Biochemist: The target is a Peptostreptococcaceae protein containing a ribosomal protein eL8/eL30/eS12/Gadd45 domain.

Target sequence: MKSSVLTLLGFAAKSGNLVTGEDALVNEIRRNSLRLLIIAQDASDNTKKKLSDKAKSYGVDFYICFSKDEISRAIGKENRAAVGIKNAEFHKRLKELLGGEPYVKDKGI

Starting antibody Fv, numbered sequentially along each chain (H: heavy, L: light): VH: EVQLVESGGGVVQPGRSLRLSCAASGFTSSFGLMHWVRQAPGKGLEWVAVILTDVGVAYYADSVKGRFTISRDNSKSTLYLQMNNLRAEDTAVYYCARTDLGSEYDGYSPSVTFDYWGQGTLVTVSS VL: QSVLTQPPSVSAAPGQKVTISCSGSSSIMGYAGVSWYQQLPGTAPKLLIYDNSKRPSGIPDRFSGSKSGTSATLGITGLQTGDEADYYCGTDDNSGDIYVFGGGTKLTVL

Co-folded model of the target and the binder:
Amino acid sequence: MKSSVLTLLGFAAKSGNLVTGEDALVNEIRRNSLRLLIIAQDASDNTKKKLSDKAKSYGVDFYICFSKDEISRAIGKENRAAVGIKNAEFHKRLKELLGGEPYVKDKGI
Amino acid sequence: EVQLVESGGGVVQPGRSLRLSCAASGFTSSFGLMHWVRQAPGKGLEWVAVILTDVGVAYYADSVKGRFTISRDNSKSTLYLQMNNLRAEDTAVYYCARTDLGSEYDGYSPSVTFDYWGQGTLVTVSS
Amino acid sequence: QSVLTQPPSVSAAPGQKVTISCSGSSSIMGYAGVSWYQQLPGTAPKLLIYDNSKRPSGIPDRFSGSKSGTSATLGITGLQTGDEADYYCGTDDNSGDIYVFGGGTKLTVL
Repeated sequence: MKSSVLTLLGFAAKSGNLVTGEDALVNEIRRNSLRLLIIAQDASDNTKKKLSDKAKSYGVDFYICFSKDEISRAIGKENRAAVGIKNAEFHKRLKELLGGEPYVKDKGI
Repeated sequence: EVQLVESGGGVVQPGRSLRLSCAASGFTSSFGLMHWVRQAPGKGLEWVAVILTDVGVAYYADSVKGRFTISRDNSKSTLYLQMNNLRAEDTAVYYCARTDLGSEYDGYSPSVTFDYWGQGTLVTVSS
Repeated sequence: QSVLTQPPSVSAAPGQKVTISCSGSSSIMGYAGVSWYQQLPGTAPKLLIYDNSKRPSGIPDRFSGSKSGTSATLGITGLQTGDEADYYCGTDDNSGDIYVFGGGTKLTVL
């Protein structure tokens, strides 16, 4: 089967429970309404730093995982480097699937 | 030993309501997408509705929005479809189906698959 | 009417091979994988192929799938009388419904 995380992101997108777009993500982080952020591994260094620094500052769980292509295909959009979740139950389940600690793929630094 | 068993089908008049149930057993994980898919007599398959069982978020085909409600009771491992304001066009065998989200693969092509199916329950909407 | 087009019927003799096509717009067939379902007479559908070409456990390798552009193909070799069934393709639809099926293809084994 497919990655449960990517399939769940696709369902979140189709059901209107996904935030995408760098400016929209920053706004939701600043409003303390974003619960989870996923940033593609191949996002630009500037994008990764901007979003991760903002998420850290506001206490938002974030992961750097998957490629832009994987995320984009999962949500039916083109060229998407990051996505966010506002819904608490989606957040809880996605965190369980991603294996616990934020930054699981970028944890070394 | 995975099983999905639908019940609650029958003959009803247009404008009436009916509630379908689907009992799920034998799954190693309760996490998944649960669906209703219908098939009018002599016709093809039509997806109707989906719910993510852990979260309770649901999505509906345009043909049933506002009339049908999918829900679940996780303590009973049971899926429901409340069908209101039934029309002749709703006459079909209704299948319960599941997308198993508990397995990991390479993940490069995400899609919904109907990995498990019940045997169906017939709903006939007739004057 | 289905946004995924399949031939209404195909036929071939036992032992032969057959292919069943499934085509749609690039907005439907461009991203998500295609799945194929077999529905034997009087039974519920069963998953045969997912993600364009992968087989679930228990599906023999004489069933195969492929996708090129906006067209997907189910191949069945070594046809048996028990393969006589309706076959449906399906994929995620981002335009209005979460999932769409093709109109179905009746396979007759003569």

Structural biologist: Every structure and outcome here is a computed prediction, not a measurement.

Biochemist: Suppose I say H:V57D with H:S103L would impair recognition of the target. True?

Structural biologist: True, recognition is predicted to suffer. H:Val57 in CDR-H2 rests against target Phe11, while H:Ser103 in CDR-H3 has no stable contact. The mutant cannot be placed confidently. A charge beside that aromatic ring may be costly, though either mutation could be responsible.

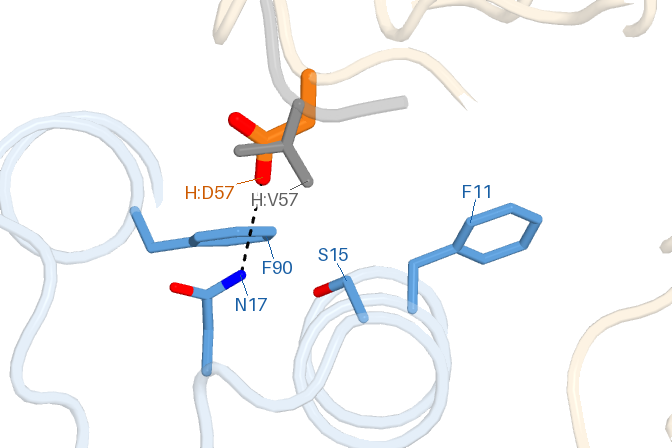
H:V57D near target Phe11, Ser15 and Phe90, with the old side chain gray, the new one orange and target residues blue. Only one of the repeated predictions is pictured each time, with dashes for its possible hydrogen bonds; a bond that most other predictions lack is treated as absent in the text.

Biochemist: Tell me whether H:L33W with H:D106S affects binding.

Structural biologist: It seems to: predicted binding weakens. H:Leu33 in CDR-H1 grazes target Phe11, and H:Asp106 in CDR-H3 grazes target Met1. No reliable pose emerges afterwards, but tryptophan may be too bulky beside Phe11.

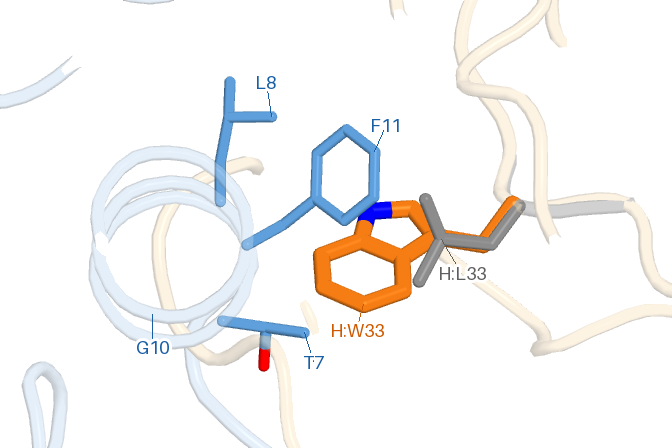
H:L33W laid onto the template's pose, with target Thr7, Leu8, Gly10 and Phe11.

Biochemist: Does H:L33Y with L:I98D favour binding or disfavour it?

Structural biologist: It strongly disfavours it in the prediction. L:Ile98 in CDR-L3 lies against target Phe11 and Lys14, so both mutations border Phe11. The new pose is uncertain. Aspartate might pair with lysine, but it sacrifices hydrophobic surface, and tyrosine may crowd the ring.

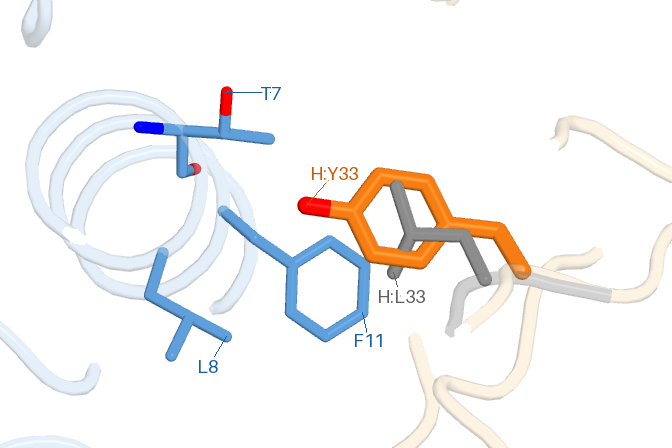
H:L33Y with target Thr7, Leu8 and Phe11.

Biochemist: Any binding penalty from H:Y108G with H:P110A?

Structural biologist: None predicted, and no bonus either, so the template stays. In CDR-H3, H:Tyr108 only brushes target Glu70, and glycine brushes Ser3, Leu6 and Glu70. H:Ala110 keeps proline's packing against target Leu6 and Ala74. Neither ring appears essential.

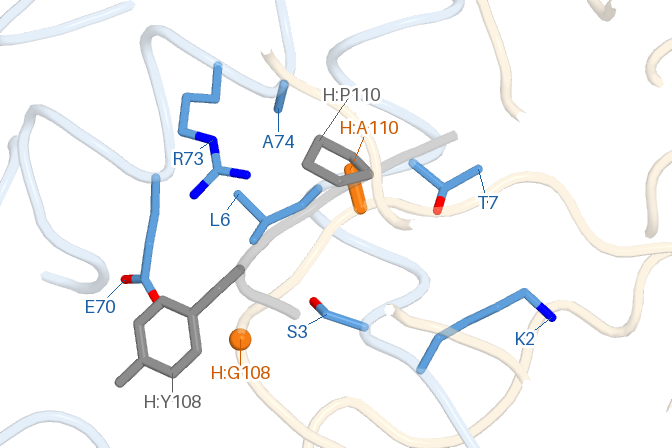
H:P110A and H:Y108G with target Ser3, Leu6, Glu70 and Ala74.

Biochemist: H:F31Y with H:L101N would impair recognition. True?

Structural biologist: True, predicted recognition falls sharply. H:Phe31 in CDR-H1 nestles against target Leu8, Arg93 and Leu97, and H:Leu101 in CDR-H3 against target Thr7. The mutant has no trustworthy pose. Both mutations add polar groups, which may be costly to bury here.

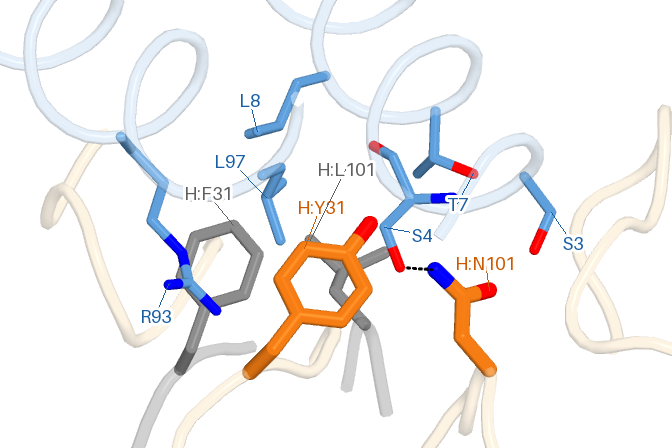
H:F31Y and H:L101N with target Thr7, Leu8, Arg93 and Leu97.

Biochemist: Tell me whether H:Y105R with L:Y31G affects binding.

Structural biologist: It seems to: modelled binding weakens. H:Tyr105 in CDR-H3 has no lasting contact, but L:Tyr31 in CDR-L1 leans on target Arg73. Glycine removes a ring that suits arginine's flat, charged group. That is a plausible cause, although the new pose is unresolved.

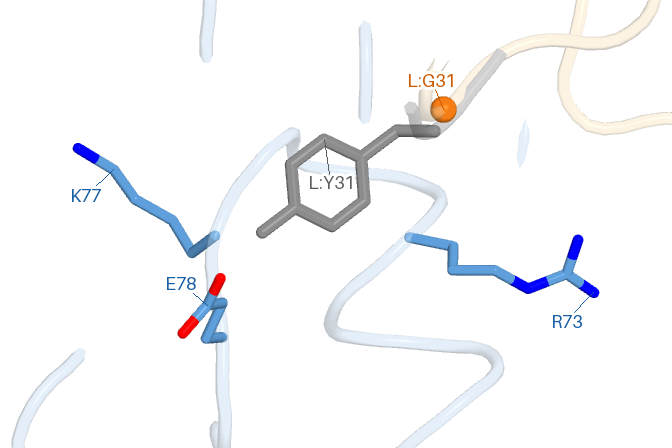
L:Y31G with target Arg73, Lys77 and Glu78.

Biochemist: Does H:L101Q with H:E104N favour binding or disfavour it?

Structural biologist: Disfavours it, by prediction, again without a dependable pose. The leucine against target Thr7 turns polar. H:Glu104, also in CDR-H3, skims target Met1, Lys2 and Ser4, so removing its charge may also cost some attraction to the lysine.

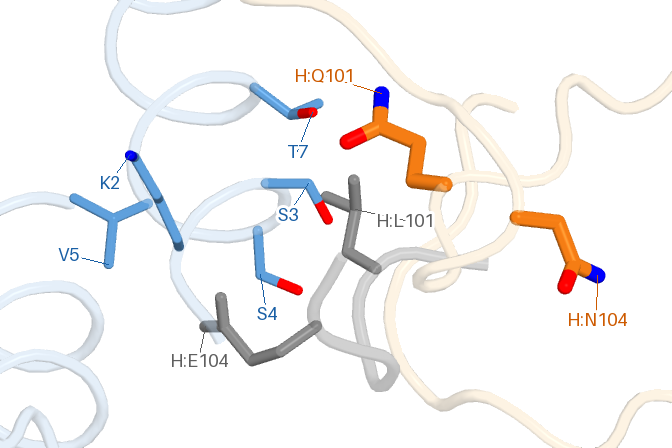
H:L101Q and H:E104N with target Lys2, Ser4 and Thr7.

Biochemist: Any binding penalty from H:V55I with H:Y108D?

Structural biologist: None; it's a predicted bonus, and this design becomes the template. In CDR-H2, H:Ile55 keeps valine's contacts with target Glu89 and Phe90, using a larger side chain. H:Asp108 sits lightly against target Lys2, Ser3 and Leu6, where the lysine may welcome its charge.

The pose shifts: H:Val57 moves from target Phe11 to Ser15, and H:Gly107 and H:Ser109 gain backbone hydrogen bonds with target Ser3. Neither mutation can take the credit alone.

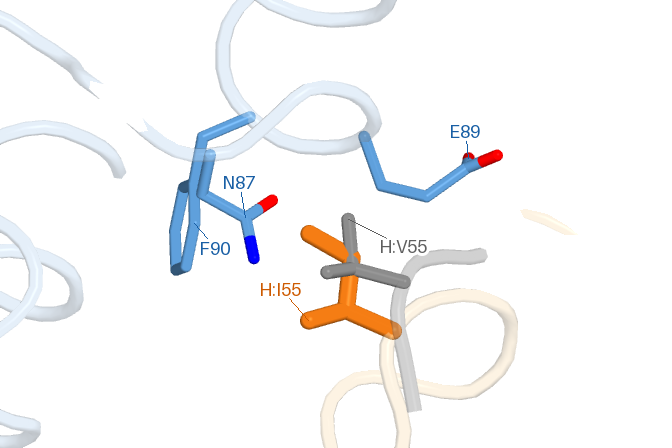
H:V55I with target Asn87, Glu89 and Phe90.

Biochemist: On that template, H:I55L with H:D108V would impair recognition. True?

Structural biologist: True, weaker recognition is expected. H:Leu55 still meets target Glu89 and Phe90, and H:Val108 packs against target Lys2 and Ser3, but without a charge. Despite new light-chain contacts, H:Gly107 loses its bond to Ser3 and H:Leu33 its packing on target Phe11, which may explain the decline.

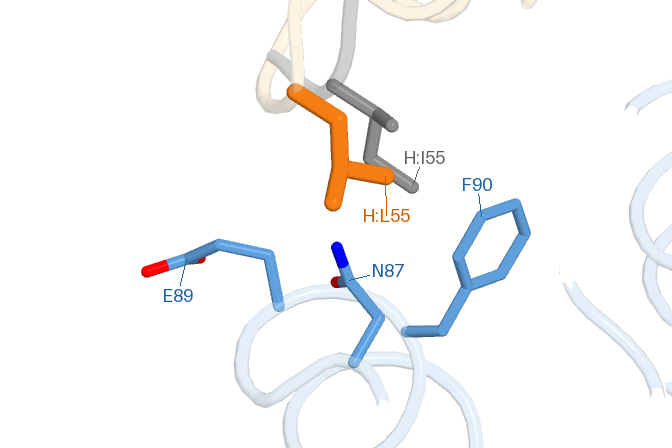
H:I55L with target Asn87, Glu89 and Phe90.

Biochemist: Tell me whether H:L101V alone affects binding.

Structural biologist: It seems to: predicted binding weakens greatly. In this template H:Leu101 rests on target Ser4, and with valine no convincing pose remains. Valine is hydrophobic too, but shorter and branched nearer the backbone. Together with the asparagine and glutamine designs, this suggests that leucine's shape matters.

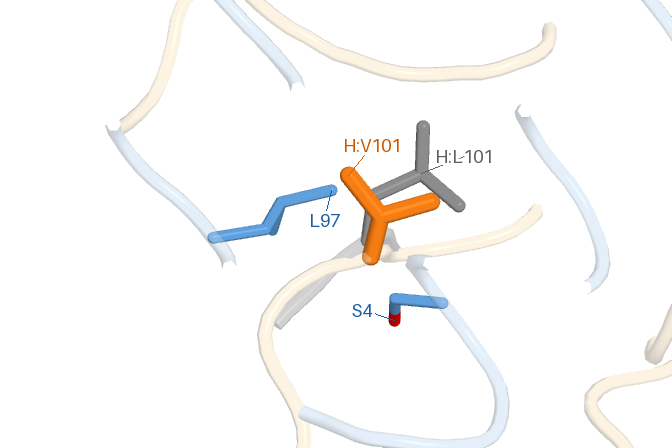
H:L101V laid onto the template's pose, with target Ser4 and Leu97.

Biochemist: Does H:F31D with H:P110Y favour binding or disfavour it?

Structural biologist: Disfavours it in the model. H:Asp31 forms a salt bridge with target Arg93, replacing phenylalanine's packing against Leu8 and Arg93. H:Tyr110 still meets target Leu6 and Ala74, but the pose shifts and the backbone bonds to target Ser3 vanish. The salt bridge apparently cannot offset those losses.

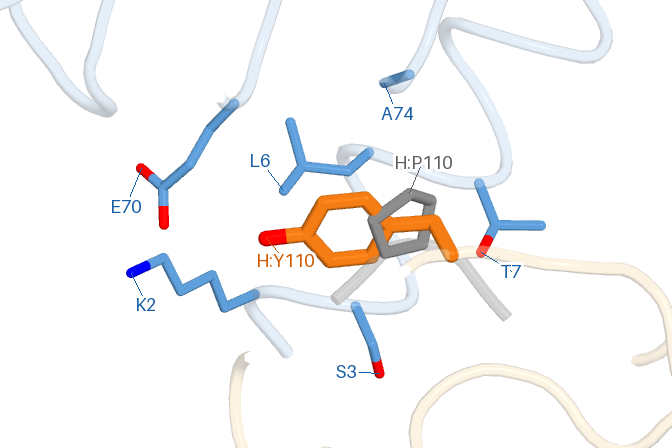
H:P110Y with target Ser3, Leu6 and Ala74.

Biochemist: Any binding penalty from L:D92F?

Structural biologist: None; the prediction is a bonus, making this the template. L:Asp92 in CDR-L3 has no consistent contact, whereas phenylalanine packs against target Thr7 and Phe11. It probably helps by covering that surface with a nonpolar ring.

Elsewhere, H:Val112 reaches Phe11, H:Tyr59 hydrogen-bonds to its backbone, and H:Ile55 reaches target Arg93. H:Val50 loses its packing on Phe11, and H:Leu52 on target Leu8.

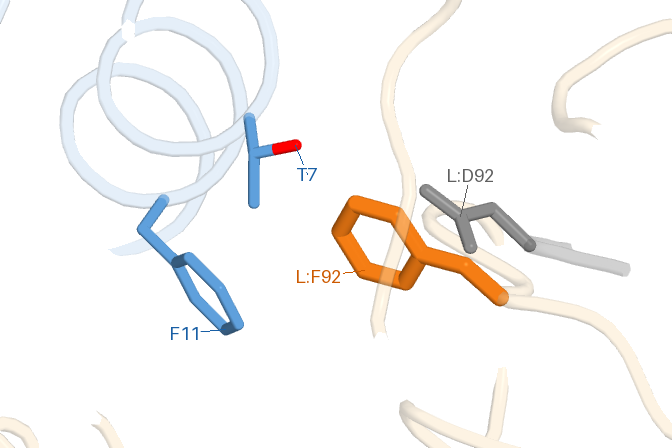
L:D92F with target Thr7 and Phe11.

Biochemist: H:G107S with L:N94T would impair recognition. True?

Structural biologist: True, according to the prediction. H:Ser107 keeps a backbone hydrogen bond with target Ser3, though no longer glycine's backbone-to-backbone one. L:Asn94 in CDR-L3 grazes target Gly10, Lys14 and Ala74, while threonine presses on Gly10. L:Tyr31 also loses its hydrogen bond to the Ala74 backbone. These altered bonds may outweigh the added packing.

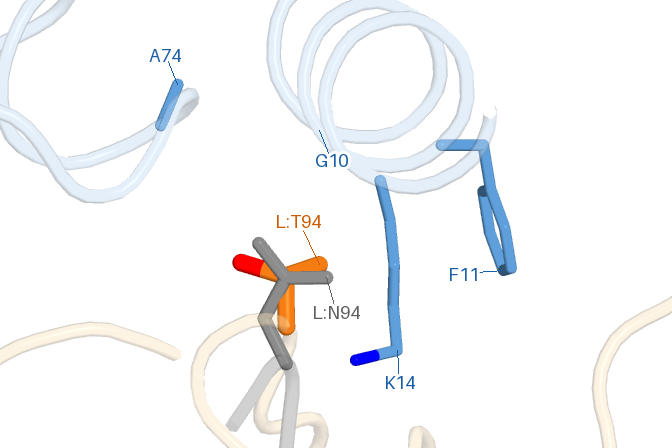
L:N94T with target Gly10, Lys14 and Ala74.

Biochemist: Tell me whether H:Y59H with H:D106E affects binding.

Structural biologist: It doesn't appear to in the prediction, so the template stands. In CDR-H2, H:His59 retains tyrosine's packing against target Phe11 and Lys14 but loses the bond to the Phe11 backbone. H:Glu106 gives up a faint touch on target Met1, and nearby hydrophobic contacts reshuffle. The ring's packing may matter more than its hydrogen bond.

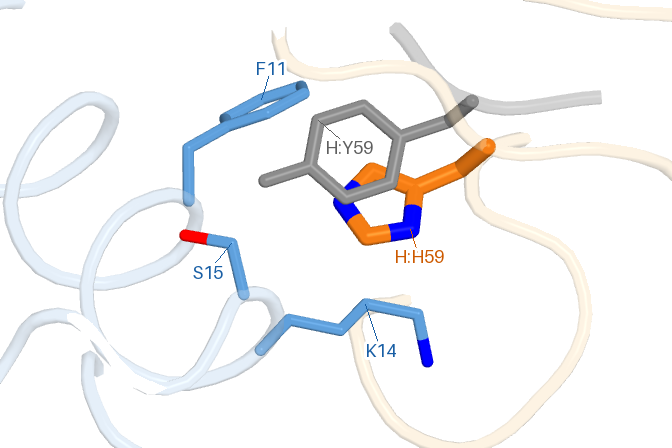
H:Y59H with target Phe11, Lys14 and Ser15.

Biochemist: Does H:V57L with L:N52D favour binding or disfavour it?

Structural biologist: Favours it, as modelled, and both mutations are kept. H:Val57 hardly reaches target Ser15 and Phe90, while the longer leucine packs against both. Position 52 in CDR-L2 has no stable contact before or after. L:Asn94 gains a hydrogen bond to the target Gly10 backbone, while H:Tyr59 loses its bond and H:Val112 its packing at target Phe11. Leucine's reach is the likelier explanation, though it isn't isolated.

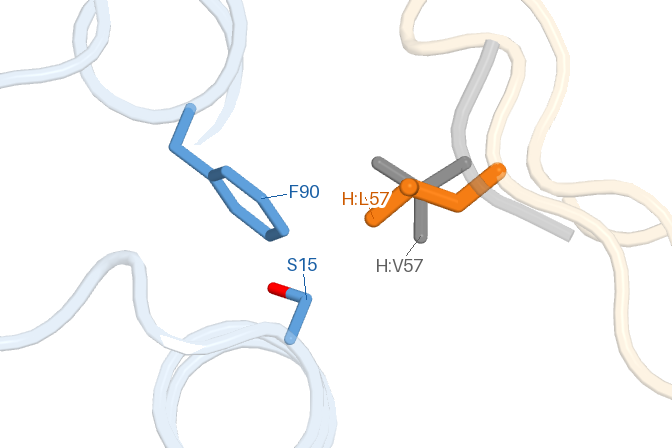
H:V57L with target Ser15 and Phe90.

Biochemist: Which design is best overall?

Structural biologist: That last one, carrying H:V55I, H:V57L, H:Y108D, L:N52D and L:D92F. It is predicted to bind far better than the start, with a confidently modelled interface.

Final sequence: VH: EVQLVESGGGVVQPGRSLRLSCAASGFTSSFGLMHWVRQAPGKGLEWVAVILTDIGLAYYADSVKGRFTISRDNSKSTLYLQMNNLRAEDTAVYYCARTDLGSEYDGDSPSVTFDYWGQGTLVTVSS VL: QSVLTQPPSVSAAPGQKVTISCSGSSSIMGYAGVSWYQQLPGTAPKLLIYDDSKRPSGIPDRFSGSKSGTSATLGITGLQTGDEADYYCGTFDNSGDIYVFGGGTKLTVL

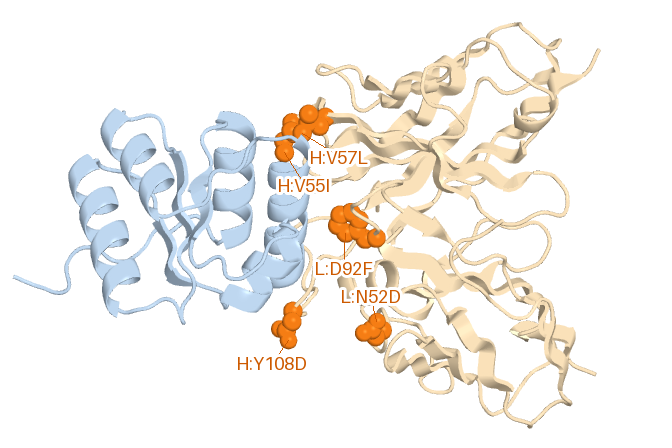
The final complex, with the target pale blue, the binder pale orange and side chains that differ from the start as orange spheres.

Biochemist: What does this target want from a binder?

Structural biologist: The predictions favour hydrophobic cover for its helical face. H:Leu33, H:Leu52, H:Tyr59, L:Phe92 and L:Ile98 surround target Phe11, with the aromatic at L:92 the best-supported gain. Sizeable aliphatic side chains at H:55 and H:57 suit target Phe90. H:Phe31 and H:Leu101 cover target Leu8, proline or alanine at H:110 fits against target Leu6 and Ala74, and L:Tyr31 meets target Arg73.

Polar contacts complete the site. H:Asp54 pairs with target Arg93, and H:Asp108 with target Lys2 despite nearby Glu70. The CDR-H3 backbone bonds to target Ser3, Ser4 and Thr7.

The predictions argue against shortening H:Leu101. Less certainly, since those mutations come in pairs, they discourage polar replacements at H:31 and H:101, aspartate at H:57 or L:98, large aromatics at H:33, stripping the ring from L:31, and disturbing the backbone bonds to target Ser3.